# Side-chain edits in a nanobody against a molybdopterin synthase sulfur carrier subunit

The surface covered by this nanobody lay on the sulfur carrier subunit of molybdopterin synthase from Euryarchaeota. Strands and their adjoining loops formed a patch of aliphatic and aromatic side chains, accompanied by arginines and by backbone groups free to make hydrogen bonds. All structures and outcomes described here were predicted by a structural model and, though plausible, have not been verified by measurement.

Target sequence: MKITIICYARFRDIFGEETPVDLPESASILDAVRNLASTAGSDAELLLNSEGLIQEYVMMVYQGTRILPAEAGSITLTDGETITLFPPVSGG

Starting nanobody (VHH, 116 residues): QLQLVESGGGLVQAGGSMRLSCAASGSIINILMGWHRQAPGKQRELVAAILDDETDYDDSVKGRFTISRDNTKNTVYLQMNSLKVEDTAVYYCARIVGQSLKLDYWGQGTQVTVSS

The predicted pose of the binder on its target:
């Protein structure tokens, strides 16, 4: 199953604008983000906490609508879908 | 389905400013919105995007253009400053869904013409 992770703002510069990921069938959005993080070295902690869960501050869009990081493990992806990641508003 | 109406375009001299508006038929909270443009002979390109209070810009407009929103009016704005002839294009407002600019909703756009 092929999924595309789309990153905006600072995440685009760190993780790439569009990153294809290969996942098992019935993989979740959480599985997709873990896959992206697995290739990110020290930057992985921007996406995942020490428990391997998506950091609560990560903004996520699925099918054009924002979803919560806590929902990512319960949303199953299908081939060709996308998930979009935004960092939070930087201190300002 | 979310309906979008663009306005605010026109003719402006280089160095001038212009503000575009995009009125939505419903709430834009938690919706990734974008301004796109298409110049003659070029492909449509993303200019700026907004998700709630987070924004992103194409490098060619960074520091000159500001995307913003007013959730009480369900409206997204594009403030364009220090306009250049190269900014001449039809500007479109859209809900962004995935990696391709699929036509979830596109209006006729609003023409921005920058003269020297």
């Amino acid at each position: 199953m092929k999924i595309t992770i789309i990153c905006y703002a600072r995440f685009r510069d760190i993780f790439g604008e569009e990153t294809p990921v290969d996942l098992p069938e019935s993989a979740s959005i959480l599985d997709a983000v873990r896959n992206l993080a697995s290739t990110a070295g020290s930057d992985a902690e921007l996406l995942l906490n020490s428990e391997g869960l998506i950091q609560e501050y990560v903004m996520m869009v699925y099918q054009g609508t924002r979803i919560l990081p806590a929902e990512a493990g319960s949303i199953t992806l299908t081939d060709g879908e996308t998930i979009t990641l935004f960092p939070p508003v930087s201190g300002g | 389905q979310l309906q979008l109406v663009e306005s605010g375009g026109g003719l402006v001299q280089a160095g001038g400013s212009m503000r575009l508006s995009c009125a939505a038929s419903g709430s834009i909270i938690n919706i990734l919105m974008g301004w796109h443009r298409q110049a003659p002979g070029k492909q449509r390109e993303l200019v700026a995007a907004i998700l709630d209070d987070e924004t992103d810009y194409d490098d060619s407009v960074k520091g000159r253009f500001t995307i913003s929103r007013d959730n009480t009016k369900n409206t997204v704005y594009l403030q364009m400053n220090s306009l250049k002839v190269e900014d001449t294009a039809v500007y479109y407002c859209a809900r962004i869904v995935g990696q391709s600019l699929k036509l979830d909703y596109w209006g006729q756009g609003t023409q921005v013409t920058v003269s020297s």

Numbering runs sequentially along each chain and follows no antibody scheme. At the start, binder Leu32 and Leu51 together covered target Tyr8, Met59, Val61 and Phe86, while binder Asp52 and Asp56 formed salt bridges with target Arg66 and Arg12, respectively. Each variant was made from the incumbent, the best design up to that point, and compared with it.

1. With Val97 to Gly in place in CDR3, the binder was predicted to underperform the incumbent. The valine had only grazed target Gln63 and Gly64. Glycine made a main-chain hydrogen bond with Gly64, while binder Gln99 lost contact with target Ile6. Added flexibility in the loop may have cost more than the new bond returned. Val97 was kept.

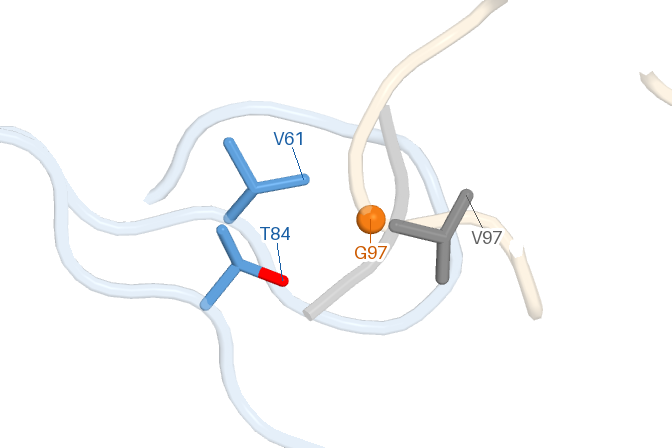
Val97 to Gly, with the old binder laid onto the new pose, showing the old side chain in gray, the new residue in orange, and target Val61 and Thr84 in blue. In every panel, a dashed line is a polar contact in that particular model; only those that persist from model to model count as bonds in the text.

2. Gln99 to Leu, also in CDR3, gave a binder expected to bind about as strongly as the incumbent. Both side chains rested against target Thr4, Ile6 and Glu18, which suggested that this stretch of strand offered little reward for a more hydrophobic partner. The edit was not adopted.

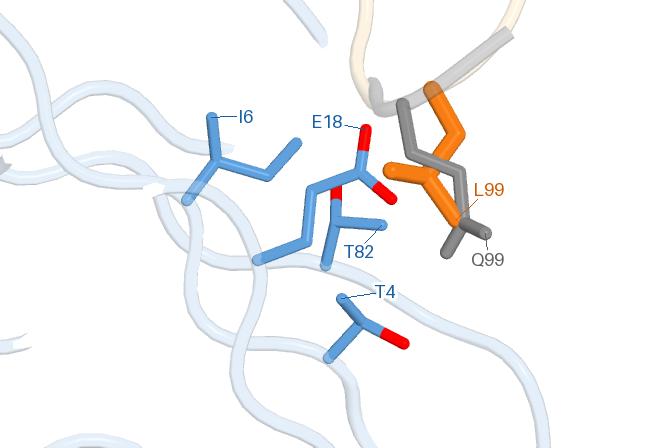
Gln99 to Leu, with target Thr4, Ile6, Glu18 and Thr82.

3. With Leu32 to Met in CDR1, predicted binding weakened. Leucine had nestled against target Tyr8, Val61 and Phe86, whereas the methionine variant could not be placed reliably. Since both residues are hydrophobic, the patch probably preferred the compact, branched shape of leucine to a longer, more flexible chain. Leu32 stayed.

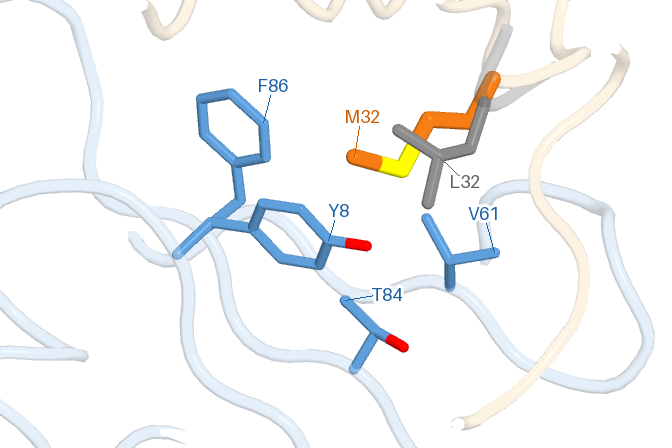
Leu32 to Met, with target Tyr8, Val61, Thr84 and Phe86.

4. For Thr55 to Arg in CDR2, computed binding to the target was essentially steady. Neither residue made a lasting contact, so the added charge apparently found no partner. Binder Gln99 lost its packing against target Ile6 at no evident cost. The incumbent stood.

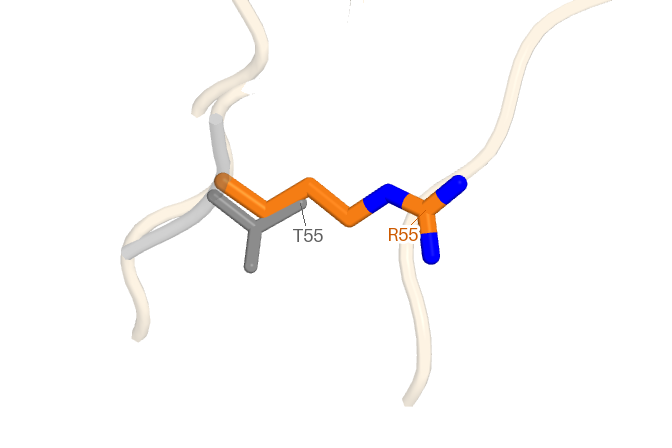
Thr55 to Arg, with no target residue near enough to be drawn.

5. The Ile96 to Tyr variant, edited in CDR3, showed far poorer predicted binding. Isoleucine had only brushed target Tyr8 and Gly64, and the variant yielded no dependable binding geometry. Such light contacts did not explain so large a loss, although the bulky ring may have crowded the interface or disturbed the loop. The edit was discarded.

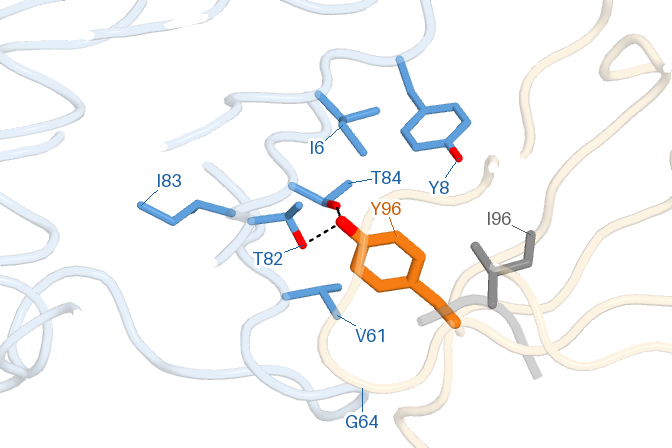
Ile96 to Tyr, with target residues including Ile6, Tyr8, Val61 and Gly64.

6. With Asp56 to Ile installed in CDR2, the nanobody was predicted to be a far inferior binder. Aspartate had lain against target Tyr8 and Ala9, hydrogen-bonded to the Ala9 backbone and paired with Arg12. The variant's position on the target was uncertain. Isoleucine can supply neither the side-chain hydrogen bond nor the charge, which was the likely cause. Asp56 was retained.

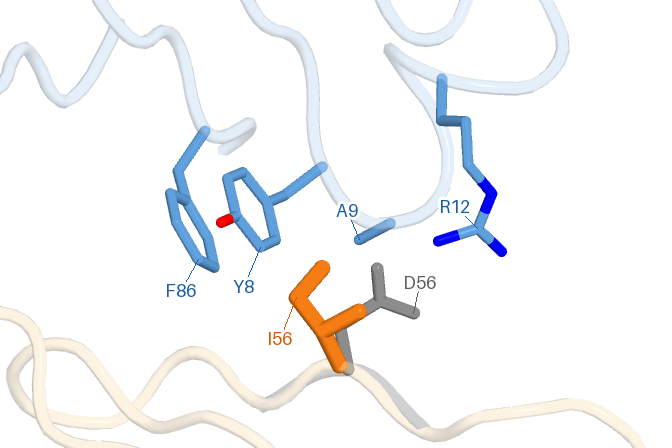
Asp56 to Ile, laid onto the earlier design's pose, with target Tyr8, Ala9, Arg12 and Phe86.

7. With Asp52 to Glu in place in CDR2, the binder roughly matched the incumbent in the predictions. The salt bridge to target Arg66 gave way to packing against Met59 and Arg66. The extra methylene seemed to exchange one interaction for another of similar worth, and Asp52 remained.

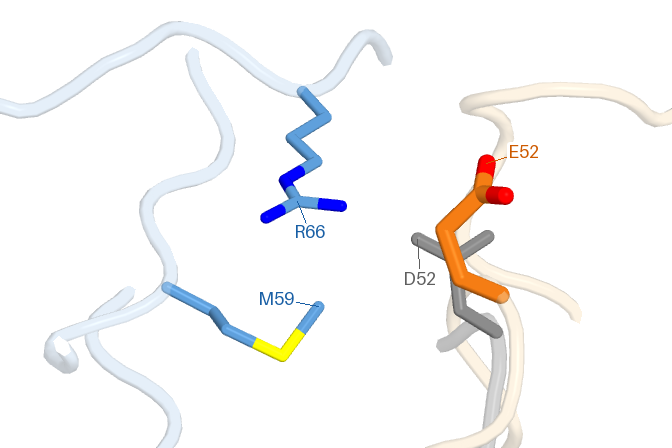
Asp52 to Glu, with target Met59 and Arg66.

8. Asp53 to Arg, at the neighbouring CDR2 position, produced a binder computed to bind about as strongly as the incumbent. Neither side chain engaged the target consistently, which probably explained why even a reversal of charge was tolerated. The edit was not carried forward.

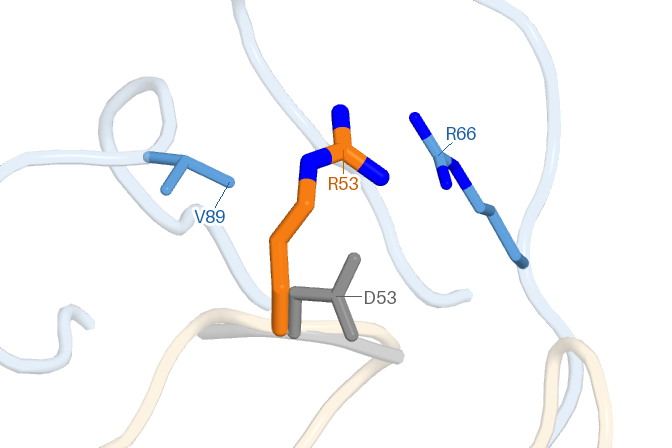
Asp53 to Arg, with target Arg66 and Val89.

9. With Leu51 to Val in CDR2, predicted binding improved. Leucine had touched target Met59, Val61 and Arg66; valine kept Met59 and Val61 and met Phe86 in place of the arginine. Elsewhere, binder Leu32 gained a main-chain hydrogen bond with target Gly64, and binder Gln99 parted from target Ile6. The shorter side chain, now among wholly nonpolar partners, may have let the two backbones settle closer together. This variant became the incumbent.

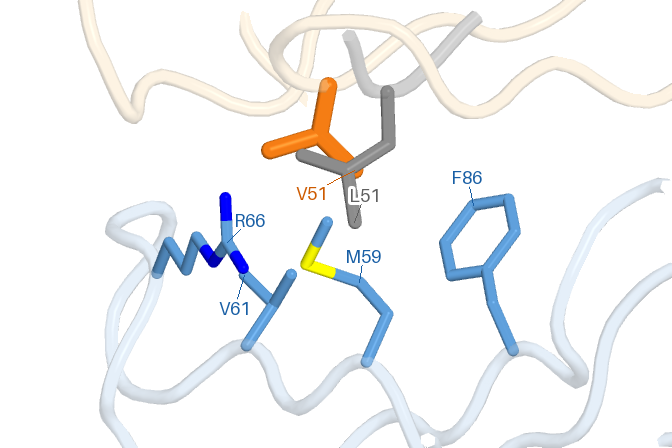
Leu51 to Val, with target Met59, Val61, Arg66 and Phe86.

10. For Asn30 to Gly in CDR1, modelled binding to the target was higher. The main-chain hydrogen bond with target Arg66 survived, but the asparagine's packing against that residue disappeared, as did contact between binder Leu46 and target Tyr8. These losses did not account for the gain; possibly glycine let the loop hold its hydrogen bond with less strain. Gly30 joined Val51 in the incumbent.

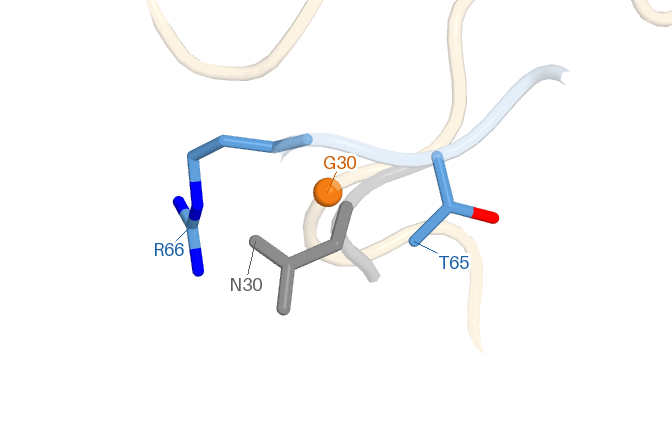
Asn30 to Gly, with target Thr65 and Arg66.

11. The Leu32 to Ser variant showed far poorer binding in the model. In the incumbent, leucine lay against target Val61 and Phe86 and made a main-chain hydrogen bond to Gly64. With serine, no trustworthy arrangement of the complex emerged. A small polar side chain presumably left the hydrophobic patch poorly covered, and the edit was dropped.

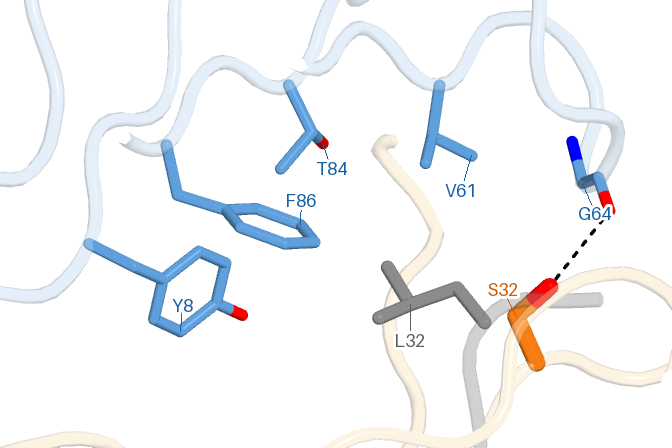
Leu32 to Ser, with target Tyr8, Val61, Gly64, Thr84 and Phe86.

12. With Leu32 to Asp installed, the nanobody was expected to prove a greatly inferior binder. The complex could not be modelled with confidence. Aspartate branches much as leucine does, but taking its place against target Val61 and Phe86 would strip water from a carboxylate without offering a countercharge, a probable source of the penalty. The incumbent was unchanged.

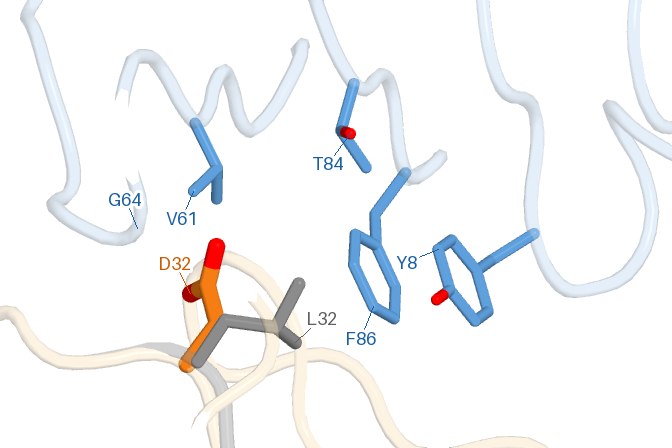
Leu32 to Asp, laid onto the earlier design's pose, with target Tyr8, Val61, Gly64, Thr84 and Phe86.

13. With Asp56 to Tyr in place, the binder was predicted to fall far short of the incumbent. No reliable placement was found for it. Tyrosine can form hydrogen bonds, but it is neutral and much longer than aspartate, so it was unlikely to reproduce the links to target Arg12 and the Ala9 backbone. Asp56 was kept.

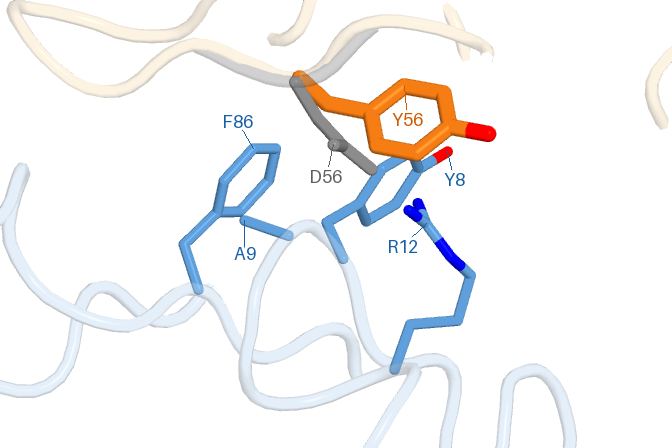
Asp56 to Tyr, laid onto the earlier design's pose, with target Tyr8, Ala9, Arg12 and Phe86.

14. Thr55 to Phe gave a binder predicted to bind more strongly than the incumbent. Threonine had made only glancing contact with target Ala9, Phe86 and Val89, whereas phenylalanine settled against Val89. The ring plausibly covered nonpolar surface that neither threonine nor the arginine tried earlier had engaged well. Phe55 was carried forward with Gly30 and Val51.

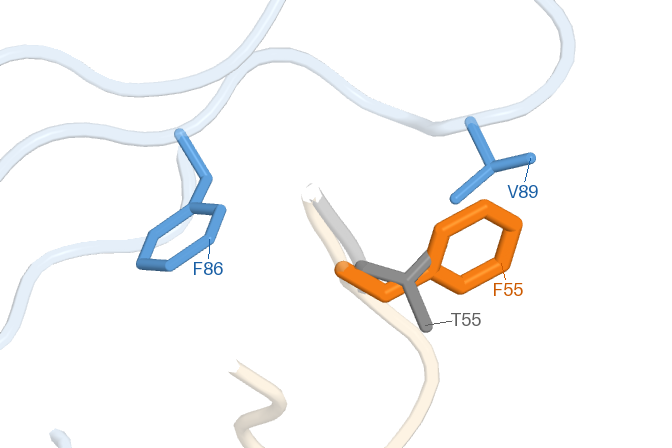
Thr55 to Phe, with target Phe86 and Val89.

15. With Leu32 to Phe, computed binding weakened. Phenylalanine preserved the packing against target Val61 and Phe86 and the main-chain bond to Gly64, and it also pressed on Tyr8, Gly64 and Thr84. Binder Arg95 gained a hydrogen bond to the backbone of target Gly64, but binder Ile31 and Ala49 lost contact with target Thr65 and Tyr8, respectively. The larger ring appeared to gain its contacts at the expense of the surrounding fit. Leu32 was retained.

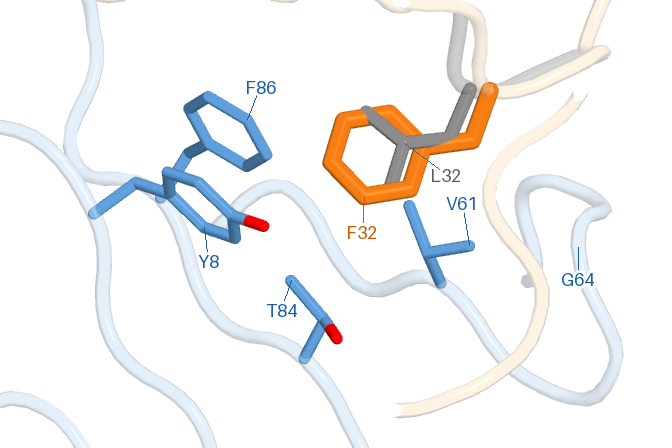
Leu32 to Phe, with target Tyr8, Val61, Gly64, Thr84 and Phe86.

16. For Asp56 to Thr, predicted binding to the target was far lower. The variant had no well-defined binding mode to compare with the aspartate's hold on target Tyr8, Ala9 and Arg12. Threonine is polar and close to aspartate in size, so this result, together with those for isoleucine and tyrosine, pointed to a need for the carboxylate itself. The edit was rejected.

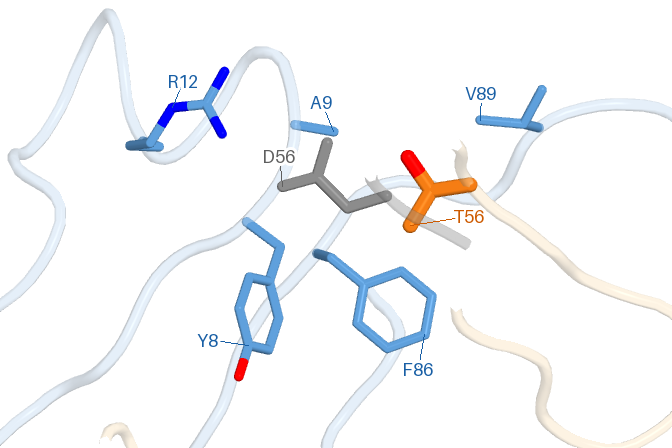
Asp56 to Thr, with target Tyr8, Ala9, Arg12, Phe86 and Val89.

The best design of the series combined Asn30 to Gly, Leu51 to Val and Thr55 to Phe. It was predicted to bind far better than the starting nanobody, and its interface was modelled with confidence.

Final sequence: QLQLVESGGGLVQAGGSMRLSCAASGSIIGILMGWHRQAPGKQRELVAAIVDDEFDYDDSVKGRFTISRDNTKNTVYLQMNSLKVEDTAVYYCARIVGQSLKLDYWGQGTQVTVSS

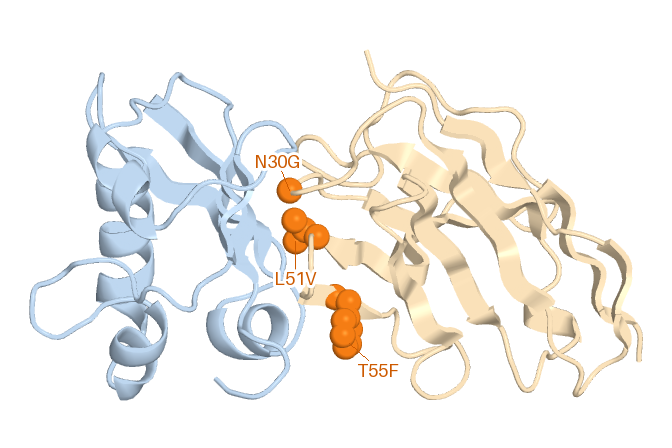
The whole final complex, with the target in pale blue, the binder in pale orange and the side chains that differ from the start as orange spheres.

The predictions favored a binder anchored by Leu32 and Asp56. At position 32, facing target Val61 and Phe86, they called for a medium-sized, branched hydrophobic residue: flexible or aromatic replacements did worse, and polar or charged ones far worse. At position 56 they favored aspartate, which engaged both target Arg12 and the Ala9 backbone, and every neutral replacement tried was heavily penalized.

Around these anchors, the predictions preferred a compact valine at binder position 51 against target Met59, Val61 and Phe86, a phenylalanine at 55 against target Val89, and a glycine at 30 bonded through its backbone to target Arg66. Binder positions 52, 53 and 99 tolerated the single edit tried at each, without gain. The changes to avoid, on this computed evidence, were replacing either anchor, putting a bulky tyrosine at binder position 96 and reducing Val97 to glycine.